# Designing a minibinder against MsrB

The binder covers a surface of MsrB, a gammaproteobacterial peptide methionine sulfoxide reductase, made mostly of loops and a few strands, where aromatic side chains lie among charged ones. The structures and binding effects described here are computed, so they are plausible estimates and not measurements.

Target: MLTWNDVLRFANEGNPAPDQTVERSDEEWAALLSPEQYHVTRQAGTERAFSNEMCSRFEPGDYSCVCCDTLLFAGDQKFESGTGWPSFTQPVAENAIAYHNDPSFGRNRIEALCNTCGAHLGHVFPDGPPPGGLRYCMNAAALQKRDDSGDQAHAKPAPGAN

Starting binder, 87 residues: MSKEEEFREEMEEVFEELGIDDEEILEDMVKMFENYIKLNGKDGDEEKIENIAMPMYDSAKEVVGDEEKADKLLEAMIEVMKKVLKQ

Each candidate is made from the current lead, initially the starting binder, and compared with it. Mutated residues always belong to the binder, and the partners they contact belong to the target.

## Aspartate in place of Ile25, valine in place of Lys31

In the binder's second helix, Ile25 grazes Arg48 and Lys31 lies against Phe50. How does changing both affect the ranking?

Result: The candidate ranks far worse. Asp25 forms a salt bridge with Arg48 and Val31 still meets Phe50, but several contacts elsewhere disappear. Valine's poor fit in helices may contribute.

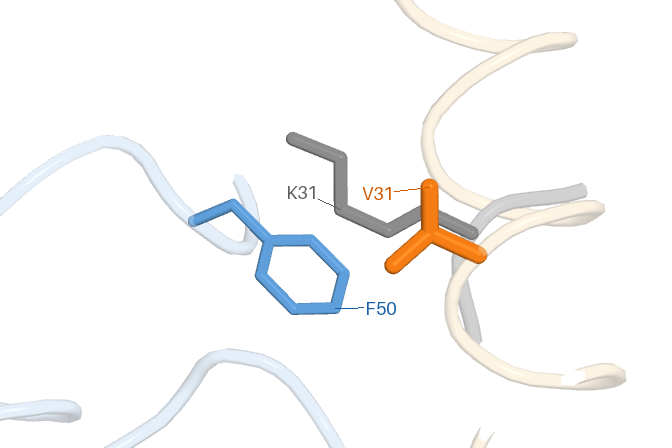
Valine in place of Lys31 beside Phe50, with the old side chain gray, the new one orange and target residues blue. Throughout, dashed lines are the polar contacts of just the one model drawn; the text goes by what most predictions agree on, which may be fewer bonds.

## Valine in place of Asp28, tyrosine in place of Lys31

Asp28 rests on Ala49 and Phe50, one turn from Lys31, which also touches Phe50. What do more hydrophobic side chains do here?

Result: The pair is predicted to be severely damaging. The binder cannot be placed reliably, so there are no trustworthy contacts to explain why.

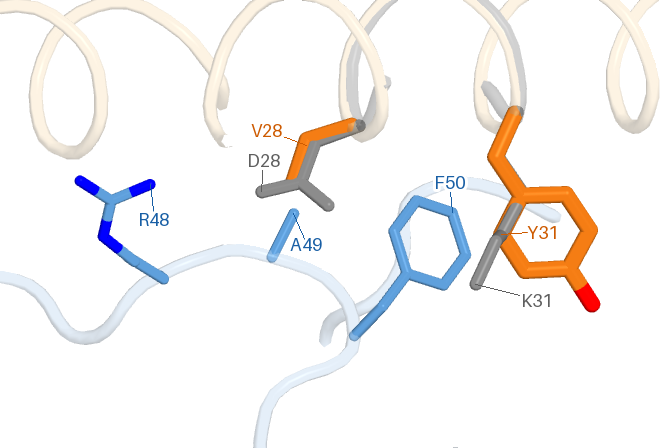
Valine in place of Asp28 and tyrosine in place of Lys31, overlaid on the earlier pose near Arg48, Ala49 and Phe50.

## Alanine in place of Ile25, phenylalanine in place of Tyr57

Ile25 only brushes Arg48, while Tyr57, in the third helix, leans on Phe105. What follows from trimming both?

Result: This is a poorer predicted binder. Both contacts persist, leaving the cause unclear; the binder may lose some internal packing.

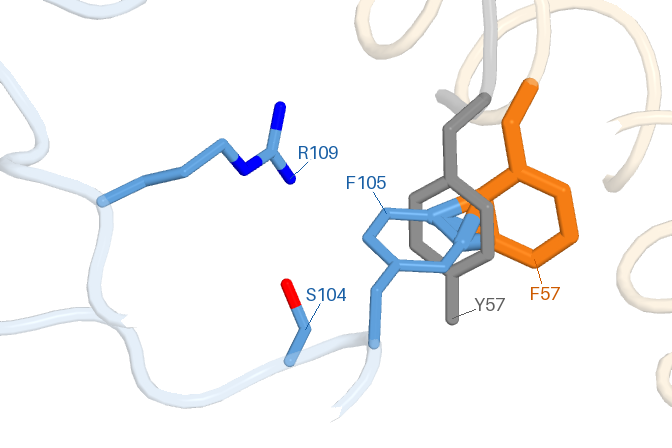
Phenylalanine in place of Tyr57, near Ser104, Phe105 and Arg109.

## Glutamine in place of Glu24, arginine in place of Asn35

Glu24 pairs with Arg48, and Asn35 hydrogen-bonds to the backbone of Gly82. How does this shift in charge fare?

Result: It ranks worse. Gln24 keeps touching Arg48 without the salt bridge. Arg35 reaches Phe50 and pairs with Glu80, but gives up the backbone hydrogen bond, which may be the costlier loss.

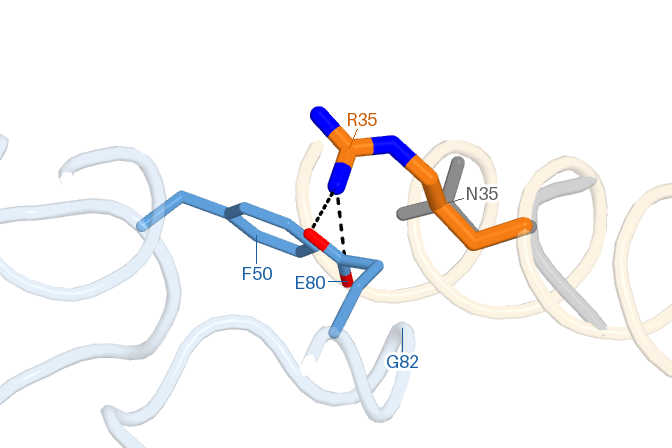
Arginine in place of Asn35, with Phe50, Glu80 and Gly82.

## Tyrosine in place of Leu39, threonine in place of Glu62

Leu39 touches Ser81, while Glu62 hydrogen-bonds to the target's His39 and the backbone of Thr46. What happens when one grows and the other shrinks?

Result: The candidate is predicted to bind much more weakly. Tyr39 shifts to Glu80 and Gly82, and Thr62 makes no lasting contact. Threonine is probably too short to supply glutamate's hydrogen bonds, though tyrosine may share the blame.

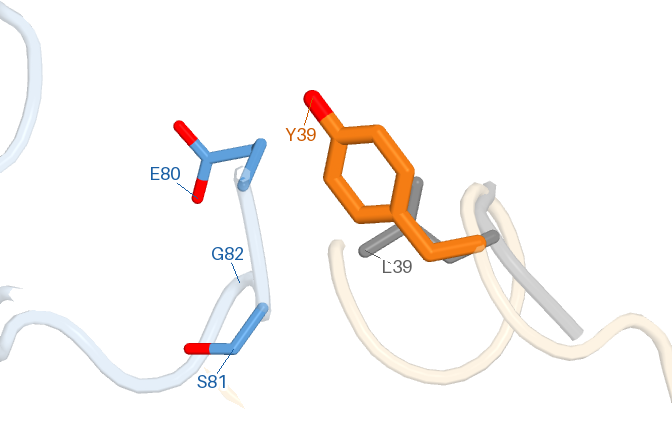
Tyrosine in place of Leu39, beside Glu80, Ser81 and Gly82.

## Leucine in place of Met32, phenylalanine in place of Met56

Met32 sits against Phe50 and Thr83, and Met56 skims Ala49 and Trp85. Does the shape of these hydrophobic residues matter?

Result: The exchange is predicted to be deleterious. Phe56 settles onto Ala49 and Trp85, while Leu32 makes only glancing contacts. The rigid ring may hinder close seating nearby.

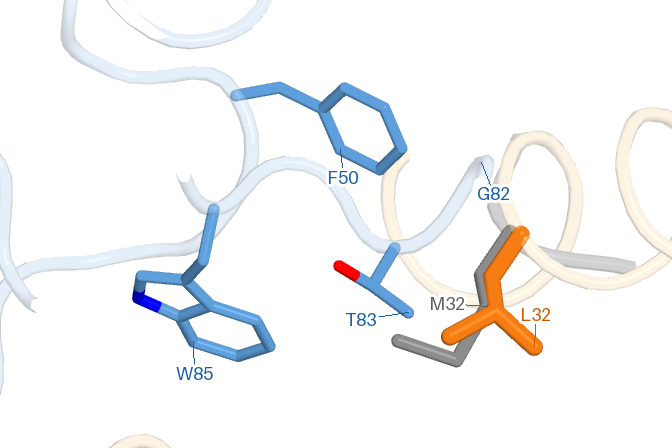
Leucine in place of Met32, near Phe50, Gly82, Thr83 and Trp85.

## Glutamine in place of Lys31, proline in place of Glu75

Lys31 contacts Phe50, and Glu75, in the fourth helix, contacts Phe105. What is the effect of removing both charges?

Result: The candidate ranks worse. Gln31 stays on Phe50, but Pro75 loses touch with the target. Proline lacks a backbone amide hydrogen and plausibly distorts the helix.

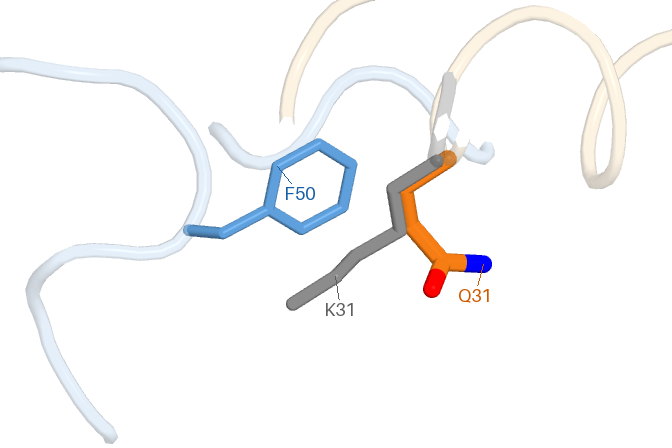
Glutamine in place of Lys31, next to Phe50.

## Tryptophan in place of Met56, serine in place of Asp58

Met56 lightly touches Ala49 and Trp85; Asp58 rests on Thr46 and pairs with Arg109. How do a larger ring and a smaller polar group compare?

Result: Predicted binding is weaker. Trp56 lies against Ala49 and Trp85, and Ser58 keeps Thr46 but offers Arg109 only a hydrogen bond. Either the lost charge pairing or the added bulk could be responsible.

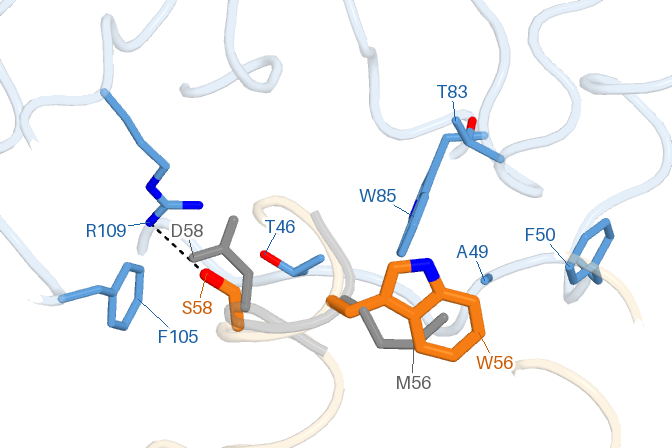
Tryptophan in place of Met56 and serine in place of Asp58, with Thr46, Ala49, Trp85 and Arg109 among the surrounding residues.

## Arginine in place of Lys38, leucine in place of Val64

Neither Lys38, in the second helix, nor Val64, in the third, has a consistent partner on the target. Can such positions matter?

Result: The pair is predicted to be beneficial and becomes the current lead. Arg38 forms a salt bridge with Glu80, and the binder's Val63 now meets Arg48. Leu64 stays off the interface but may steady its helix, so the credit cannot be divided.

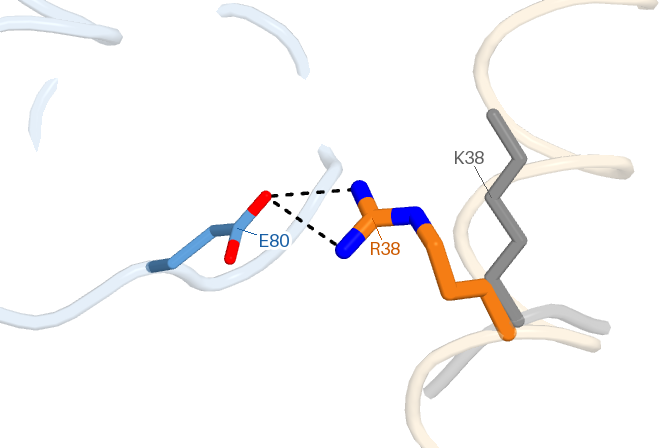
Arginine in place of Lys38, beside Glu80.

## Phenylalanine in place of Asn51, glutamate in place of Asp71

Asn51 lies on Phe125 and Asp127, with a backbone hydrogen bond to Arg135. Asp71 touches Phe105. What comes of enlarging both?

Result: This candidate ranks better and takes over as the current lead. Phe51 keeps the earlier contacts and adds Pro126, while Glu71 remains on Phe105. An aromatic ring likely suits the nonpolar Phe125 and Pro126 patch. Elsewhere, the binder's Asp28 gains a salt bridge with Arg48.

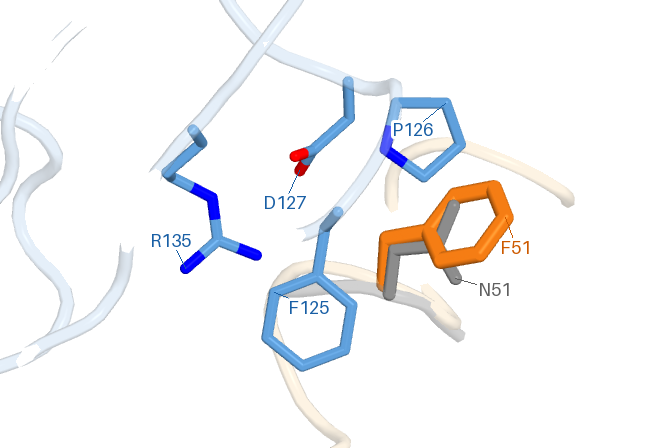
Phenylalanine in place of Asn51, with Phe125, Pro126, Asp127 and Arg135.

## Valine in place of Ile52, aspartate in place of Glu71

Ile52 contacts Thr83, and Glu71 contacts Phe105. What if each loses one carbon?

Result: The mutations are predicted to be neutral, and the current lead stays. Both contacts become faint. Since restoring Asp71 has no evident cost here, Phe51 probably supplied more of the previous gain.

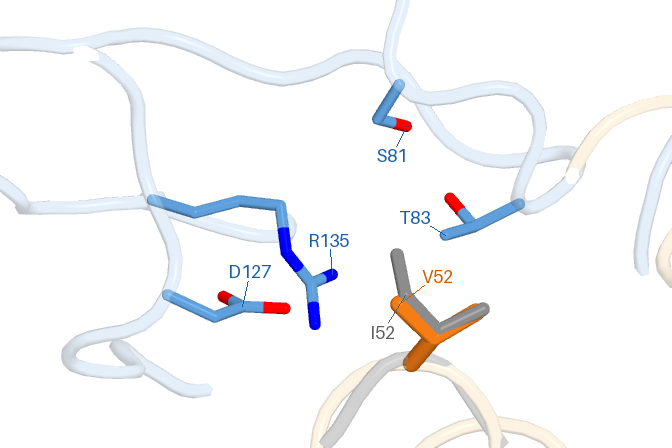
Valine in place of Ile52, near Ser81, Thr83, Asp127 and Arg135.

## Tyrosine in place of Glu24, lysine in place of Glu75

In the current lead, Glu24 pairs with Arg48 and Glu75 with Arg107. How much do these salt bridges matter?

Result: Their loss is predicted to be tolerated, though the mutations are not kept. Tyr24 lies against Arg48 and Lys75 against Phe105. Packing may compensate, or these bridges may contribute little.

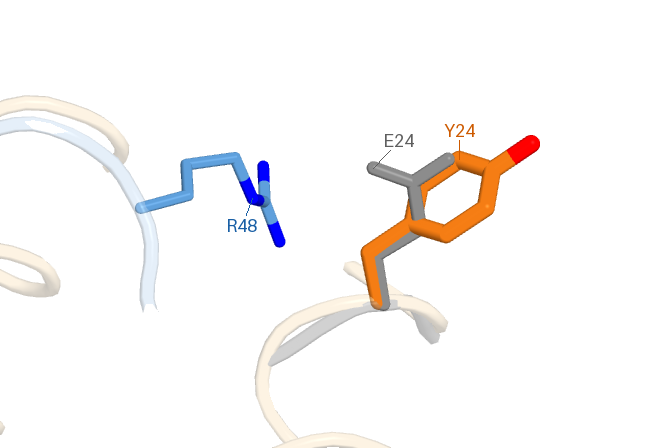
Tyrosine in place of Glu24, beside Arg48.

## Glutamate in place of Phe51, glutamate in place of Asp58

Phe51 covers Phe125, Pro126 and Asp127, while Asp58 meets Thr46 and Arg109. How does glutamate serve at both sites?

Result: The candidate is a poorer predicted binder. Glu51 loses Phe125 and sits by the acidic Asp127. Glu58 keeps its partners and adds His123, but approaches Asp102. Lost aromatic packing and charge repulsion are both plausible causes.

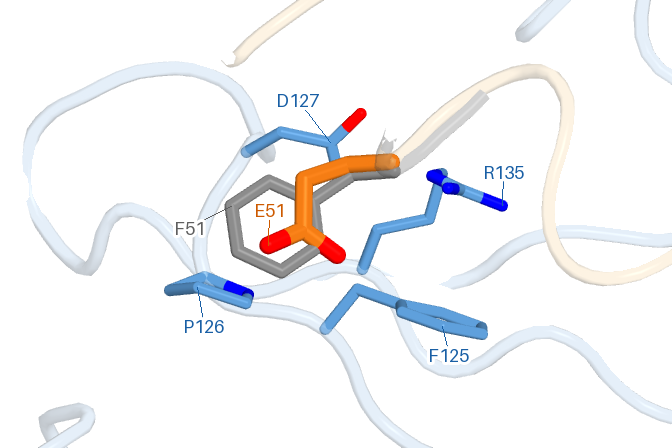
Glutamate in place of Phe51, with Phe125, Pro126, Asp127 and Arg135.

## Methionine in place of Lys31, glutamine in place of Met54

Lys31 rests on Phe50, and Met54 lies among Arg107, Arg109 and Phe125. What happens when polarity moves from one site to the other?

Result: The ranking is essentially unchanged, so the current lead remains. Met31 keeps Phe50, and Gln54 retains all three partners and adds Phe105. Similar length and flexibility probably preserve the fit.

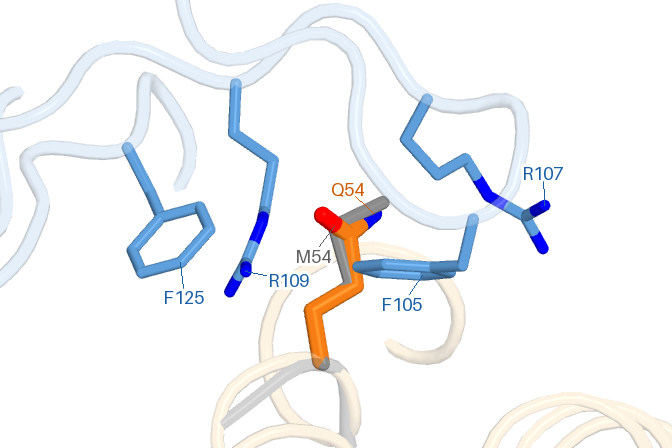
Glutamine in place of Met54, among Phe105, Arg107, Arg109 and Phe125.

## Tryptophan in place of Asp28, tryptophan in place of Glu50

Asp28 pairs with Arg48 and touches Ala49 and Phe50; the binder's Glu50 pairs with Arg107. How do large rings compare with these acids?

Result: They are predicted to be strongly deleterious. Trp28 retains only Ala49, and Trp50 lies on Phe105 and Arg107. Both salt bridges vanish, as does the hydrogen bond from the binder's Glu62 to Thr46, suggesting that the bulk unsettles the wider interface.

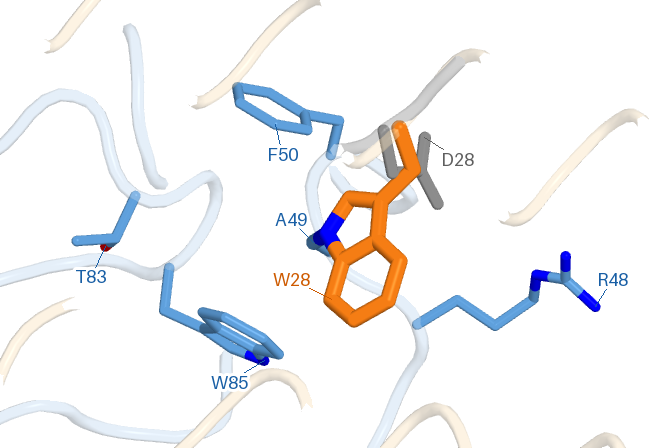
Tryptophan in place of Asp28, near Arg48, Ala49, Phe50, Thr83 and Trp85.

## Isoleucine in place of Met32, isoleucine in place of Leu39

Met32 now touches Thr83, and Leu39 touches Glu80 and Ser81. What does branching close to the backbone do?

Result: The candidate ranks about level and is not adopted. Ile32 contacts Phe50 and Thr83, while Ile39 keeps only Glu80, so small gains and losses may cancel.

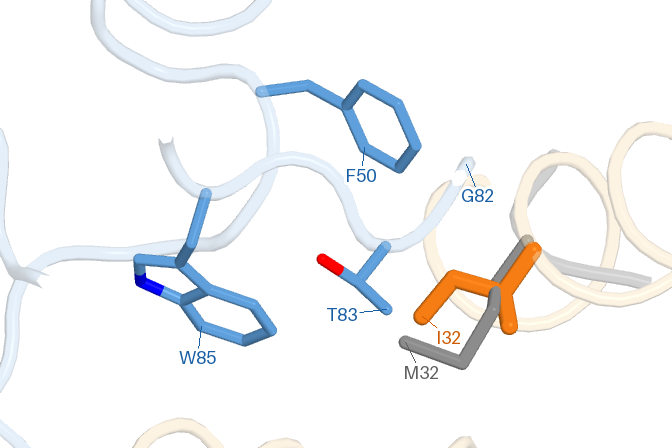
Isoleucine in place of Met32, near Phe50, Gly82, Thr83 and Trp85.

## The resulting design

The best design carries Arg38, Phe51, Leu64 and Glu71. It ranks better than the starting binder, and its interface is predicted with confidence.

Final binder: MSKEEEFREEMEEVFEELGIDDEEILEDMVKMFENYIRLNGKDGDEEKIEFIAMPMYDSAKEVLGDEEKAEKLLEAMIEVMKKVLKQ

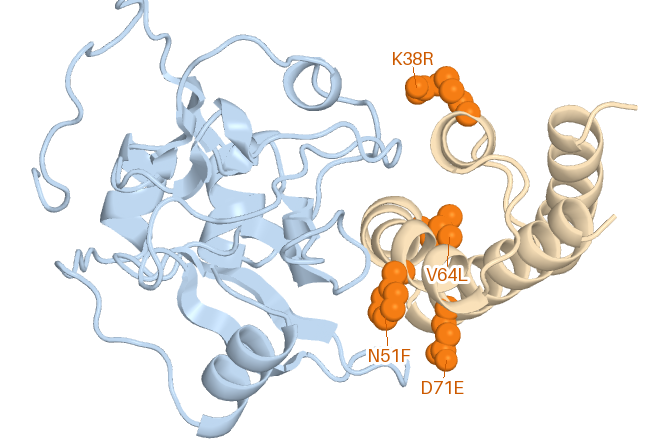
The final complex, with the target pale blue, the binder pale orange and side chains that differ from the start as orange spheres.

## What this target wants from a binder

Because the mutations come in pairs, single-position preferences are inferences. The predictions favor an aromatic residue at binder position 51, over Phe125 and Pro126, and arginine at 38, facing Glu80, alongside leucine at 64. The binder's Pro55, never varied, sits centrally on Trp85, Phe125 and Cys137.

They also favor keeping the binder's polar anchors: Asp28 by Arg48, Asn35 at Gly82, Glu50 by Arg107, Asp58 at Arg109, and Glu62 at His39 and Thr46. Long, flexible side chains suit positions 31 and 54, and medium hydrophobic ones suit 32, 39 and 52, although leucine at 32 is doubtful. Positions 24, 71 and 75 allow some variety.

Changes to avoid, judging by the poorer candidates, include hydrophobic replacements at 28, large rings at 39, 50 or 56, small residues at 25 or 62, acid at 51, and proline at 75. An added salt bridge or extra packing does not by itself ensure tighter predicted binding.